# Changing a nanobody against shikimate kinase

Target, shikimate kinase from Haliscomenobacter: MNVYLIGFMGSGKSYTGMQFAKALALPFVDLDTRMEKLEKRSIASIFETEGETYFRDLEAKTLRETLVDDPAIISCGGGTPCFFQNMDWINAHGLSIYLKADVSLLVKRLQKGQEQRPLIRGLDESELERFIASRLEAREPFYAQAKIVIIQEDNQSLLPQLLALYQQYLRDHA

Starting nanobody, numbered sequentially rather than by an antibody scheme: DVQLQESGGGLVQAGGSLRLSCAASGSFLSFSAIGWWRQAPGKEREFVARISTEGTARLADSVKGRFTISIDSAENTLALQMNRLKPEDTAVYYCFAGNDYPYWGQGTQVTVSS

Co-folded model of the target and the binder:
């Protein structure tokens, strides 16, 4: 059974996903990295040269192709759940887990590398907070459809809680 | 998809002025991020300026006091007024706008001679 990690950028999907995959002895797949390998160019380059329509089509196709592989822990992009009924598809074919972080935690994480991200470069802290809050509000209706929701605490590992909820899910559906 | 088109680039002597303009196929007010970047020969693309839909501007330290960014919502155009230009301002200037990822224009060349 595939596990799909859902959340806003800066929610730690890749970091937590790699730890979770290691603990379960499963492969870890980053959907953005898979798209970059298929296209032989960065996500930024794909978007710049081909535009959003092409990128979202590629994303939806790449997401669905994860069923062809062996079961894995899959990290989804922050926008992945919001397009082409992708969230419905994920819930029909695997276990979705939303790694929920509040706005203040996301601000702290995204400030580290803010200069490399055109959408947030140049924002002061309060502007970044409003940017994240607004975008998270728009995406929350999709994220909240996940089968499991984990609320993040600052400076705490998610792995113990993630393992416990996953094992309980397996028991309840055995 | 959104198309962005820059205009107003050219050759100017140091100390001179240029005004760049960017037109978009969709409303600039529909984007959460709007602004200008530039790329000098052999260098990475760097931030120049951004503006919020409420009109709050942020500029890179290297251009503060010399450049002004503005939106004309009636004409749906983004402008960059560049004053007291220096040879170091020589670059291709890109308009950007976006929500999840930036759309980029094709760029307009600005060359500042000494």
């Amino acid at each position: 059974m595939n596990v799909y990690l859902i959340g806003f950028m800066g929610s730690g999907k890749s970091y937590t996903g790699m730890q979770f995959a290691k603990a379960l002895a499963l492969p870890f797949v980053d959907l953005d990295t898979r798209m970059e390998k298929l296209e032989k160019r960065s996500i930024a380059s794909i978007f710049e040269t081909e535009g959003e329509t092409y990128f979202r089509d590629l994303e939806a196709k790449t997401l669905r192709e994860t069923l062809v592989d062996d079961p894995a822990i899959i990290s989804c992009g922050g926008g992945t759940p919001c397009f082409f009924q992708n969230m419905d598809w994920i819930n029909a074919h695997g276990l979705s887990i939303y790694l929920k972080a509040d706005v203040s935690l996301l601000v702290k994480r995204l400030q580290k590398g803010q200069e490399q991200r055109p959408l947030i470069r140049g924002l002061d802290e309060s502007e970044l907070e409003r940017f994240i809050a607004s975008r998270l509000e728009a995406r929350e209706p999709f994220y909240a459809q996940a089968k499991i929701v984990i609320i993040q605490e600052d400076n705490q590992s998610l792995l113990p809680q993630l393992l416990a909820l996953y094992q309980q899910y397996l028991r309840d559906h055995a | 998809d959104v198309q962005l088109q820059e205009s107003g680039g050219g050759l100017v002597q140091a100390g001179g002025s240029l005004r760049l303009s960017c037109a978009a196929s969709g409303s600039f007010l529909s984007f959460s991020a709007i602004g200008w970047w530039r790329q000098a020969p052999g260098k990475e693309r760097e931030f120049v300026a951004r503006i919020s839909t409420e009109g709050t501007a942020r500029l890179a330290d290297s251009v503060k006091g010399r450049f002004t960014i503005s939106i004309d919502s009636a004409e749906n155009t983004l402008a960059l007024q560049m004053n007291r230009l220096k040879p170091e301002d020589t670059a291709v200037y890109y308009c950007f706008a976006g929500n999840d990822y930036p759309y980029w224009g094709q760029g307009t060349q600005v060359t500042v001679s000494s």

All structures and binding outcomes here were estimated by computation, and none was measured.

## Tyr101 to Gln

The first mutant changed the nanobody's Tyr101, in CDR3, to Gln. The tyrosine had packed against the target's Ile43, Phe47 and Phe55. The predicted verdict was greatly reduced binding, so the starting design remained the parent, the best design so far. No reliable pose emerged. A flexible, polar glutamine was probably a poor match for this hydrophobic patch.

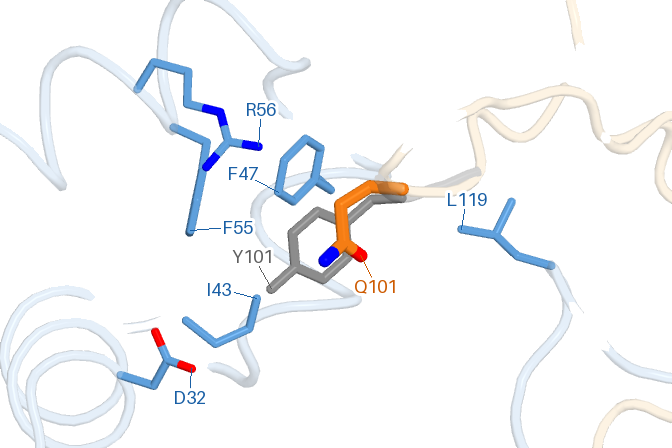
Tyr101 to Gln near target Ile43, Phe47 and Phe55, with the old side chain gray, the new one orange and target residues blue. Throughout, dashed lines are the polar contacts of just the one model drawn; the description keeps to bonds found in a majority of the models.

## Asp100 to Thr

Asp100 in CDR3 formed salt bridges with the target's Arg56, Arg135 and Arg139, while lying near its like-charged Glu52. Changing it to Thr was a predicted setback, and the parent stayed. Threonine only grazed those arginines and Leu119. Losing three salt bridges apparently outweighed any relief from repulsion.

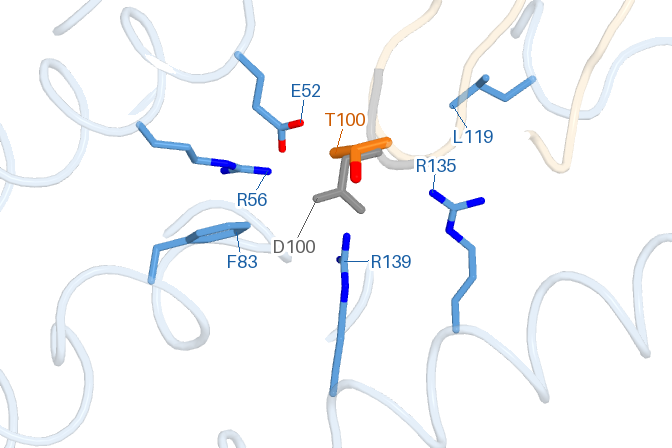
Asp100 to Thr among target Glu52, Arg56, Arg135 and Arg139.

## Tyr101 to Arg

Arg next replaced the Tyr101 ring that rested on the target's Ile43, Phe47 and Phe55. Modelled binding suffered badly, and the change was discarded. The complex could not be placed with confidence. Burying a charge among hydrophobic side chains, close to the target's Arg56, was likely costly.

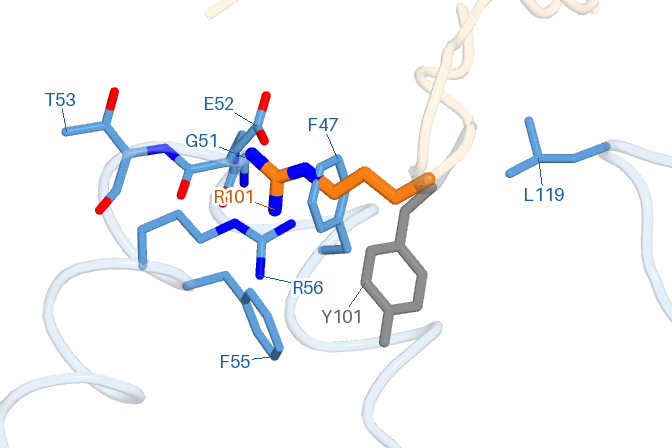
Tyr101 to Arg, overlaid on the parent's pose, near target Phe47, Phe55 and Arg56.

## Thr56 to Lys

Thr56 in CDR2 only brushed the target's Glu127. The Lys mutant brought no predicted gain or loss and was not adopted. Lysine formed a salt bridge with Glu127 but also approached the target's Arg130, so attraction and repulsion may have cancelled.

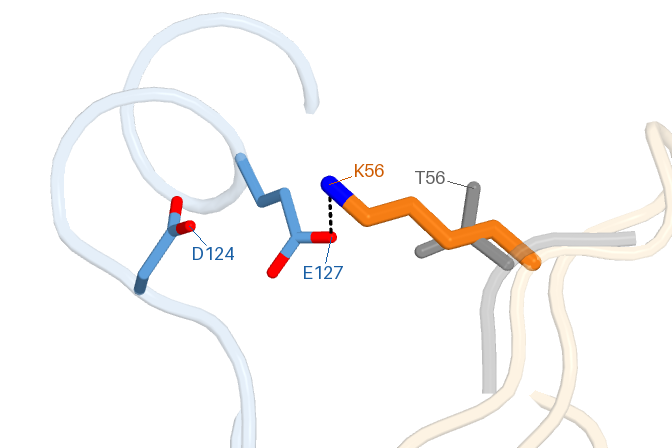
Thr56 to Lys beside target Asp124 and Glu127.

## Phe96 to Tyr

Phe96, at the base of CDR3, made little contact with the target's Pro118. According to the prediction, the Tyr mutant bound better, and it became the parent. Tyrosine packed against Pro118 and hydrogen-bonded to its backbone. The added hydroxyl probably secured a loop that the ring alone had scarcely reached.

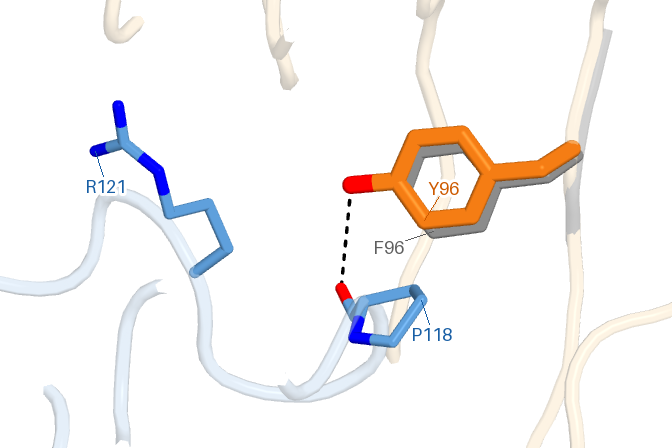
Phe96 to Tyr beside target Pro118 and Arg121.

## Pro102 to Tyr

Pro102 in CDR3 lay against the target's Pro118 and Leu119. Set against the parent, the Tyr mutant was a far weaker predicted binder and was rejected. It gave no dependable pose. The large ring may have crowded the target loop, and CDR3 may have needed proline's rigidity.

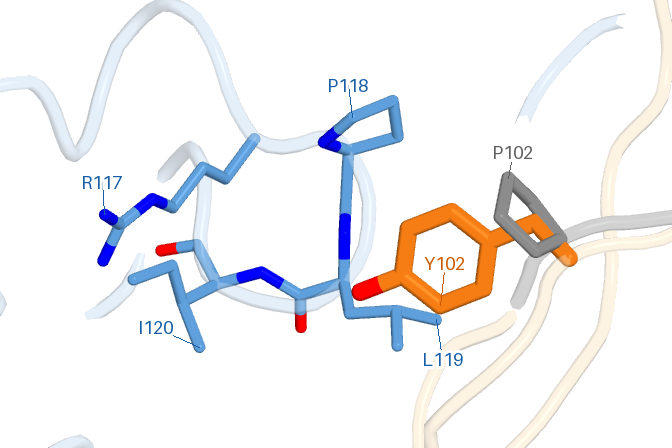
Pro102 to Tyr, overlaid on the parent's pose, near target Pro118 and Leu119.

## Tyr103 to Asp

Tyr103 in CDR3, which packed on the target's Phe47, was changed to Asp. The computed verdict was sharply reduced binding, so tyrosine stayed. The binding arrangement became uncertain. Aspartate removed an aromatic surface and would probably have been repelled by the target's nearby Glu48 and Glu52.

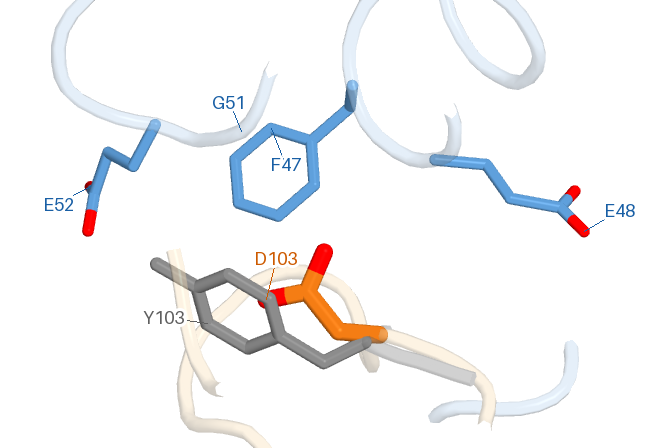
Tyr103 to Asp, overlaid on the parent's pose, near target Phe47, Glu48 and Glu52.

## Asn99 to Trp

Asn99 in CDR3 used its backbone to hydrogen-bond with the target's Arg135. Introducing Trp was a major predicted setback, and the parent was retained. Tryptophan kept that bond and added packing against Arg135, so the contacts did not explain the loss.

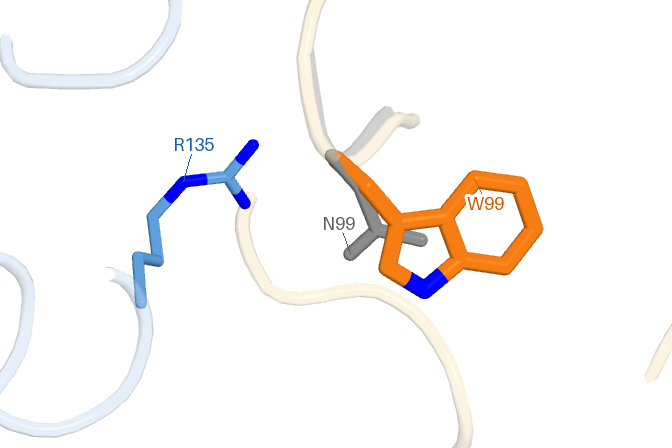
Asn99 to Trp beside target Arg135.

## Arg58 to Trp

Arg58 in CDR2 formed salt bridges with the target's Asp124 and Glu127. With Trp in its place, predicted binding suffered severely, and the mutant was set aside. No trustworthy pose was found. A bulky, neutral ring could not pair with these acidic residues and may also have fitted poorly.

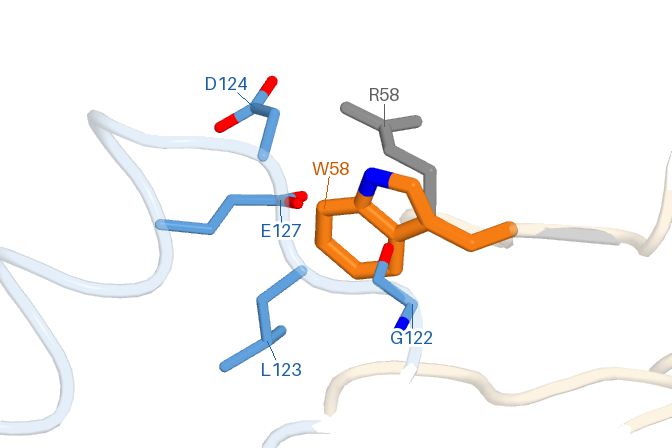
Arg58 to Trp, overlaid on the parent's pose, near target Asp124 and Glu127.

## Ala33 to Gly

Ala33 in CDR1 packed against the target's Leu119. The Gly mutant was predicted to bind worse and was dropped. Glycine hardly reached Leu119, and although the nanobody's Tyr96 gained contact with that leucine, its Asn99 lost the backbone bond to target Arg135. Alanine's methyl group probably filled a small space that helped seat the loops.

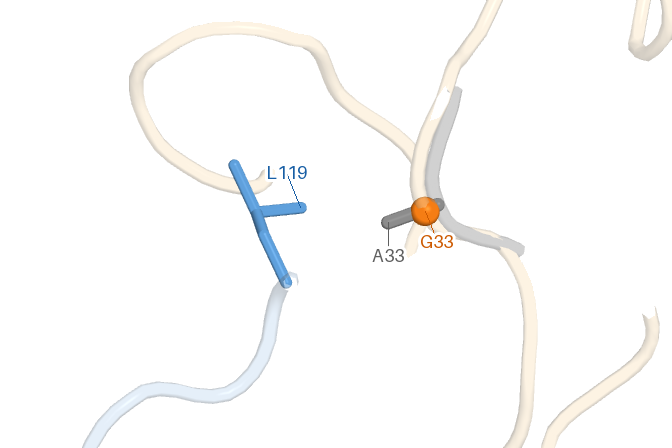
Ala33 to Gly beside target Leu119.

## Asn99 to Gly

Asn99, with its backbone bond to the target's Arg135, was now changed to Gly. According to the prediction, this mutant bound far worse, and the parent stood. Its pose was unresolved. Since both a larger and a smaller residue had fared poorly, asparagine may have helped shape CDR3.

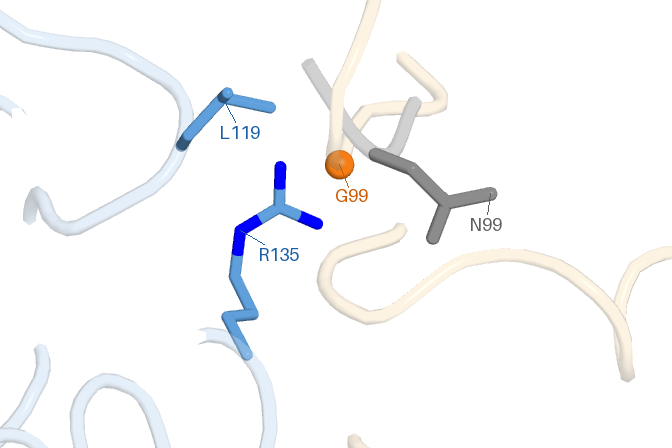
Asn99 to Gly, overlaid on the parent's pose, near target Leu119 and Arg135.

## Arg58 to Ser

Ser replaced Arg58, the partner of the target's Asp124 and Glu127. Compared with the parent, this mutant was a weaker predicted binder and went no further. Serine hydrogen-bonded to the backbone of target Gly122, but both salt bridges vanished, as did the packing of nanobody Tyr96 on target Pro118. The positive charge seemed to matter, with a small replacement doing less harm than a bulky one.

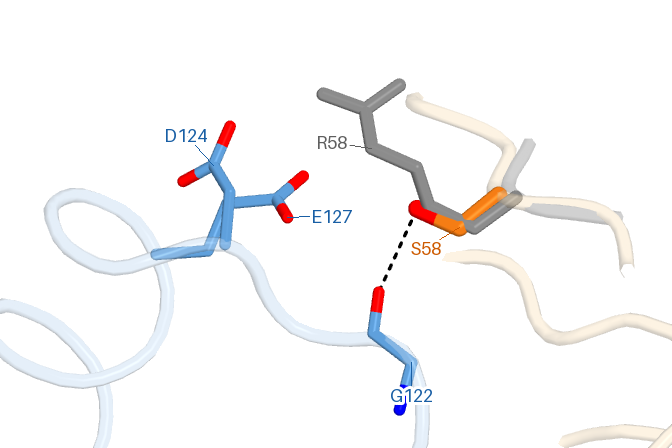
Arg58 to Ser near target Gly122, Asp124 and Glu127.

## Ala33 to Arg

Ala33, tucked against the target's Leu119, was changed to Arg. The predicted verdict was much poorer binding, so alanine remained. No convincing pose emerged. A space suited to a methyl group probably could not hold a long, charged side chain, especially near the target's Arg135.

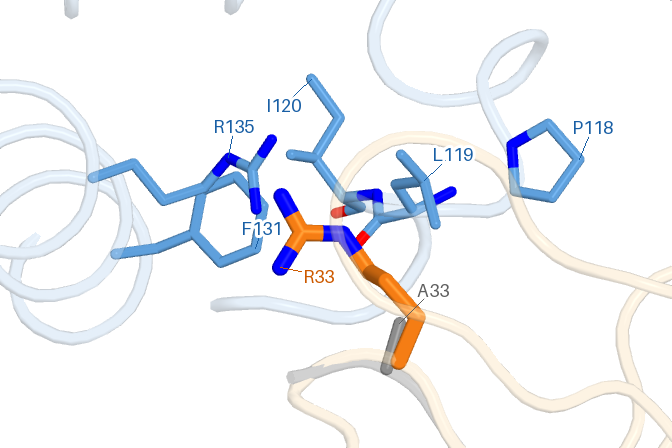
Ala33 to Arg, overlaid on the parent's pose, near target Leu119, Phe131 and Arg135.

## Tyr101 to Phe

Changing Tyr101 to Phe removed only the hydroxyl from the ring touching the target's Ile43, Phe47 and Phe55. This was a predicted improvement, and the mutant became the parent, carrying Tyr96 with it. Phenylalanine kept all three contacts, although the nanobody's Asn99 lost its backbone bond to target Arg135. The contacts alone did not explain the gain, but the hydrophobic patch plausibly preferred a wholly nonpolar ring.

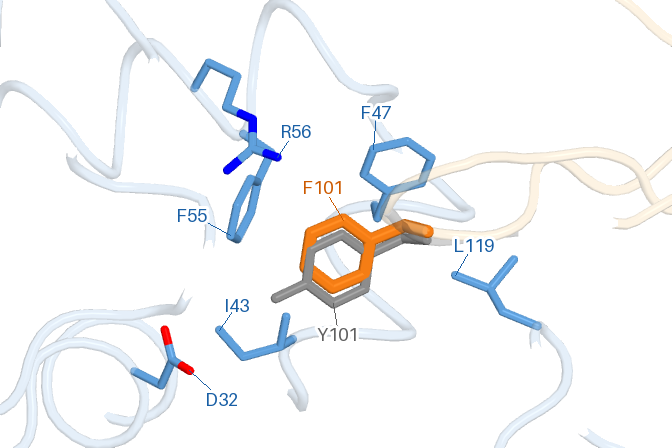
Tyr101 to Phe against target Ile43, Phe47 and Phe55.

## Asn99 to Ala

In the new parent, Asn99 only skimmed the target's Leu119, Phe131 and Arg135. On changing it to Ala, modelled binding fell steeply, and asparagine was kept. Alanine made the same faint contacts, which left the loss unexplained. As with Trp and Gly, an effect on the shape of CDR3 was possible.

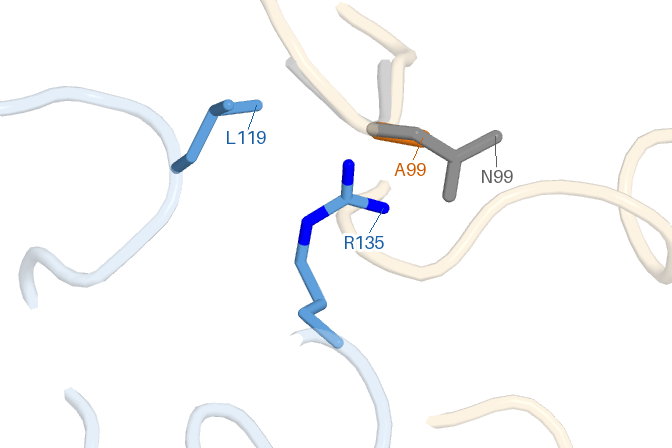
Asn99 to Ala near target Leu119 and Arg135.

## Arg50 to Asn

Arg50 in CDR2 hydrogen-bonded to the backbone of the target's Leu119 and Arg121 and packed on its Gly122 and Leu123. The Asn mutant was predicted to bind far worse and was dropped. Asparagine kept only the bond to Arg121. The nanobody's Arg58 gained packing on target Gly122, while its Phe47 lost that contact. The shorter side chain probably could not span the loop as arginine had.

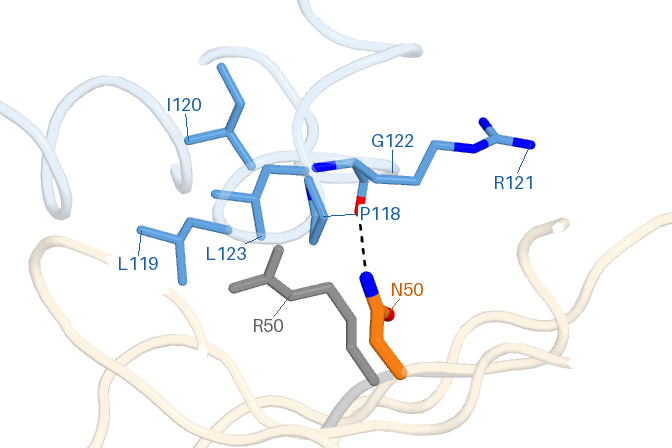
Arg50 to Asn beside the target loop from Pro118 to Leu123.

## Phe101 to Trp

Phe101, nestled against the target's Ile43, Phe47 and Phe55, was changed to Trp. According to the prediction, the mutant bound worse, and the parent was kept. Tryptophan touched the target's Ala44 and Phe47 but lost Ile43 and Phe55. Its double ring was probably too large to sit where phenylalanine had.

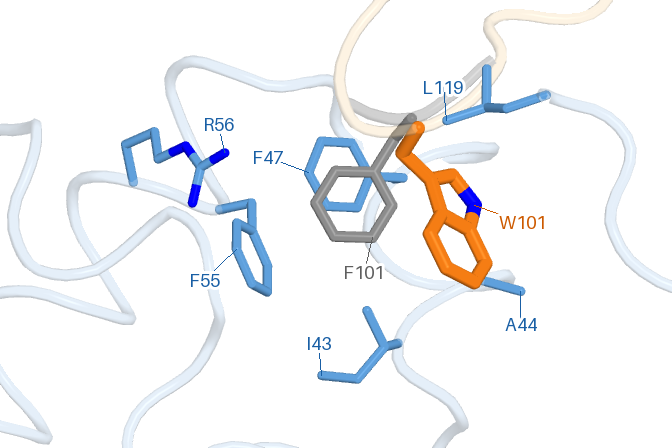
Phe101 to Trp near target Ile43, Ala44, Phe47 and Phe55.

## The resulting design

The best design carried two changes, Phe96 to Tyr and Tyr101 to Phe. It was predicted to bind far better than the starting nanobody, with moderate confidence in the modelled interface.

Final sequence: DVQLQESGGGLVQAGGSLRLSCAASGSFLSFSAIGWWRQAPGKEREFVARISTEGTARLADSVKGRFTISIDSAENTLALQMNRLKPEDTAVYYCYAGNDFPYWGQGTQVTVSS

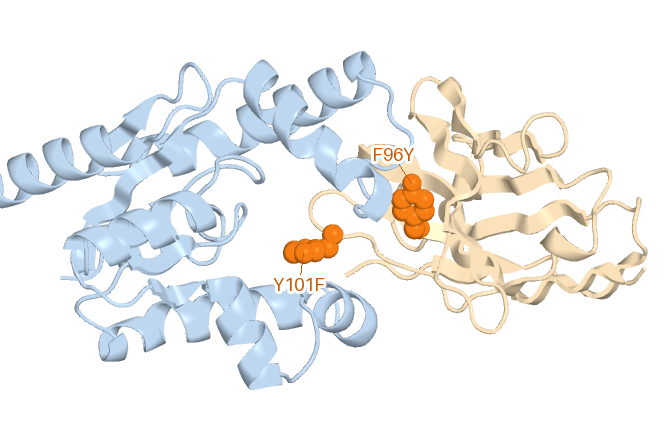
The final complex, with the target pale blue, the nanobody pale orange and the changed side chains as orange spheres.

## What this target wants from a binder

The predictions favored a single nonpolar aromatic ring at nanobody position 101, against the target's Ile43, Phe47 and Phe55, with Tyr103 also covering Phe47. Along the target loop from Pro118 to Leu123, they favored backbone hydrogen bonds from Tyr96 and the long Arg50, together with compact packing from Ala33 and Pro102.

They also favored complementary charges: nanobody Asp100 facing target Arg56, Arg135 and Arg139, and nanobody Arg58 facing target Asp124 and Glu127. Asn99 was preferred to every replacement tried, despite its sparse contacts. The nanobody's Asp1, Ser32, Trp37, Arg45, Phe47 and Trp104 also touched the target but were not tested.

The predictions argued against polar, charged or oversized residues at 101, an acid at 103, bulk at 33 or 102, and trimming 33 or 50. Removing the charges at 58 or 100 was also disfavored, while an extra salt bridge from position 56, next to a like charge, offered no predicted gain.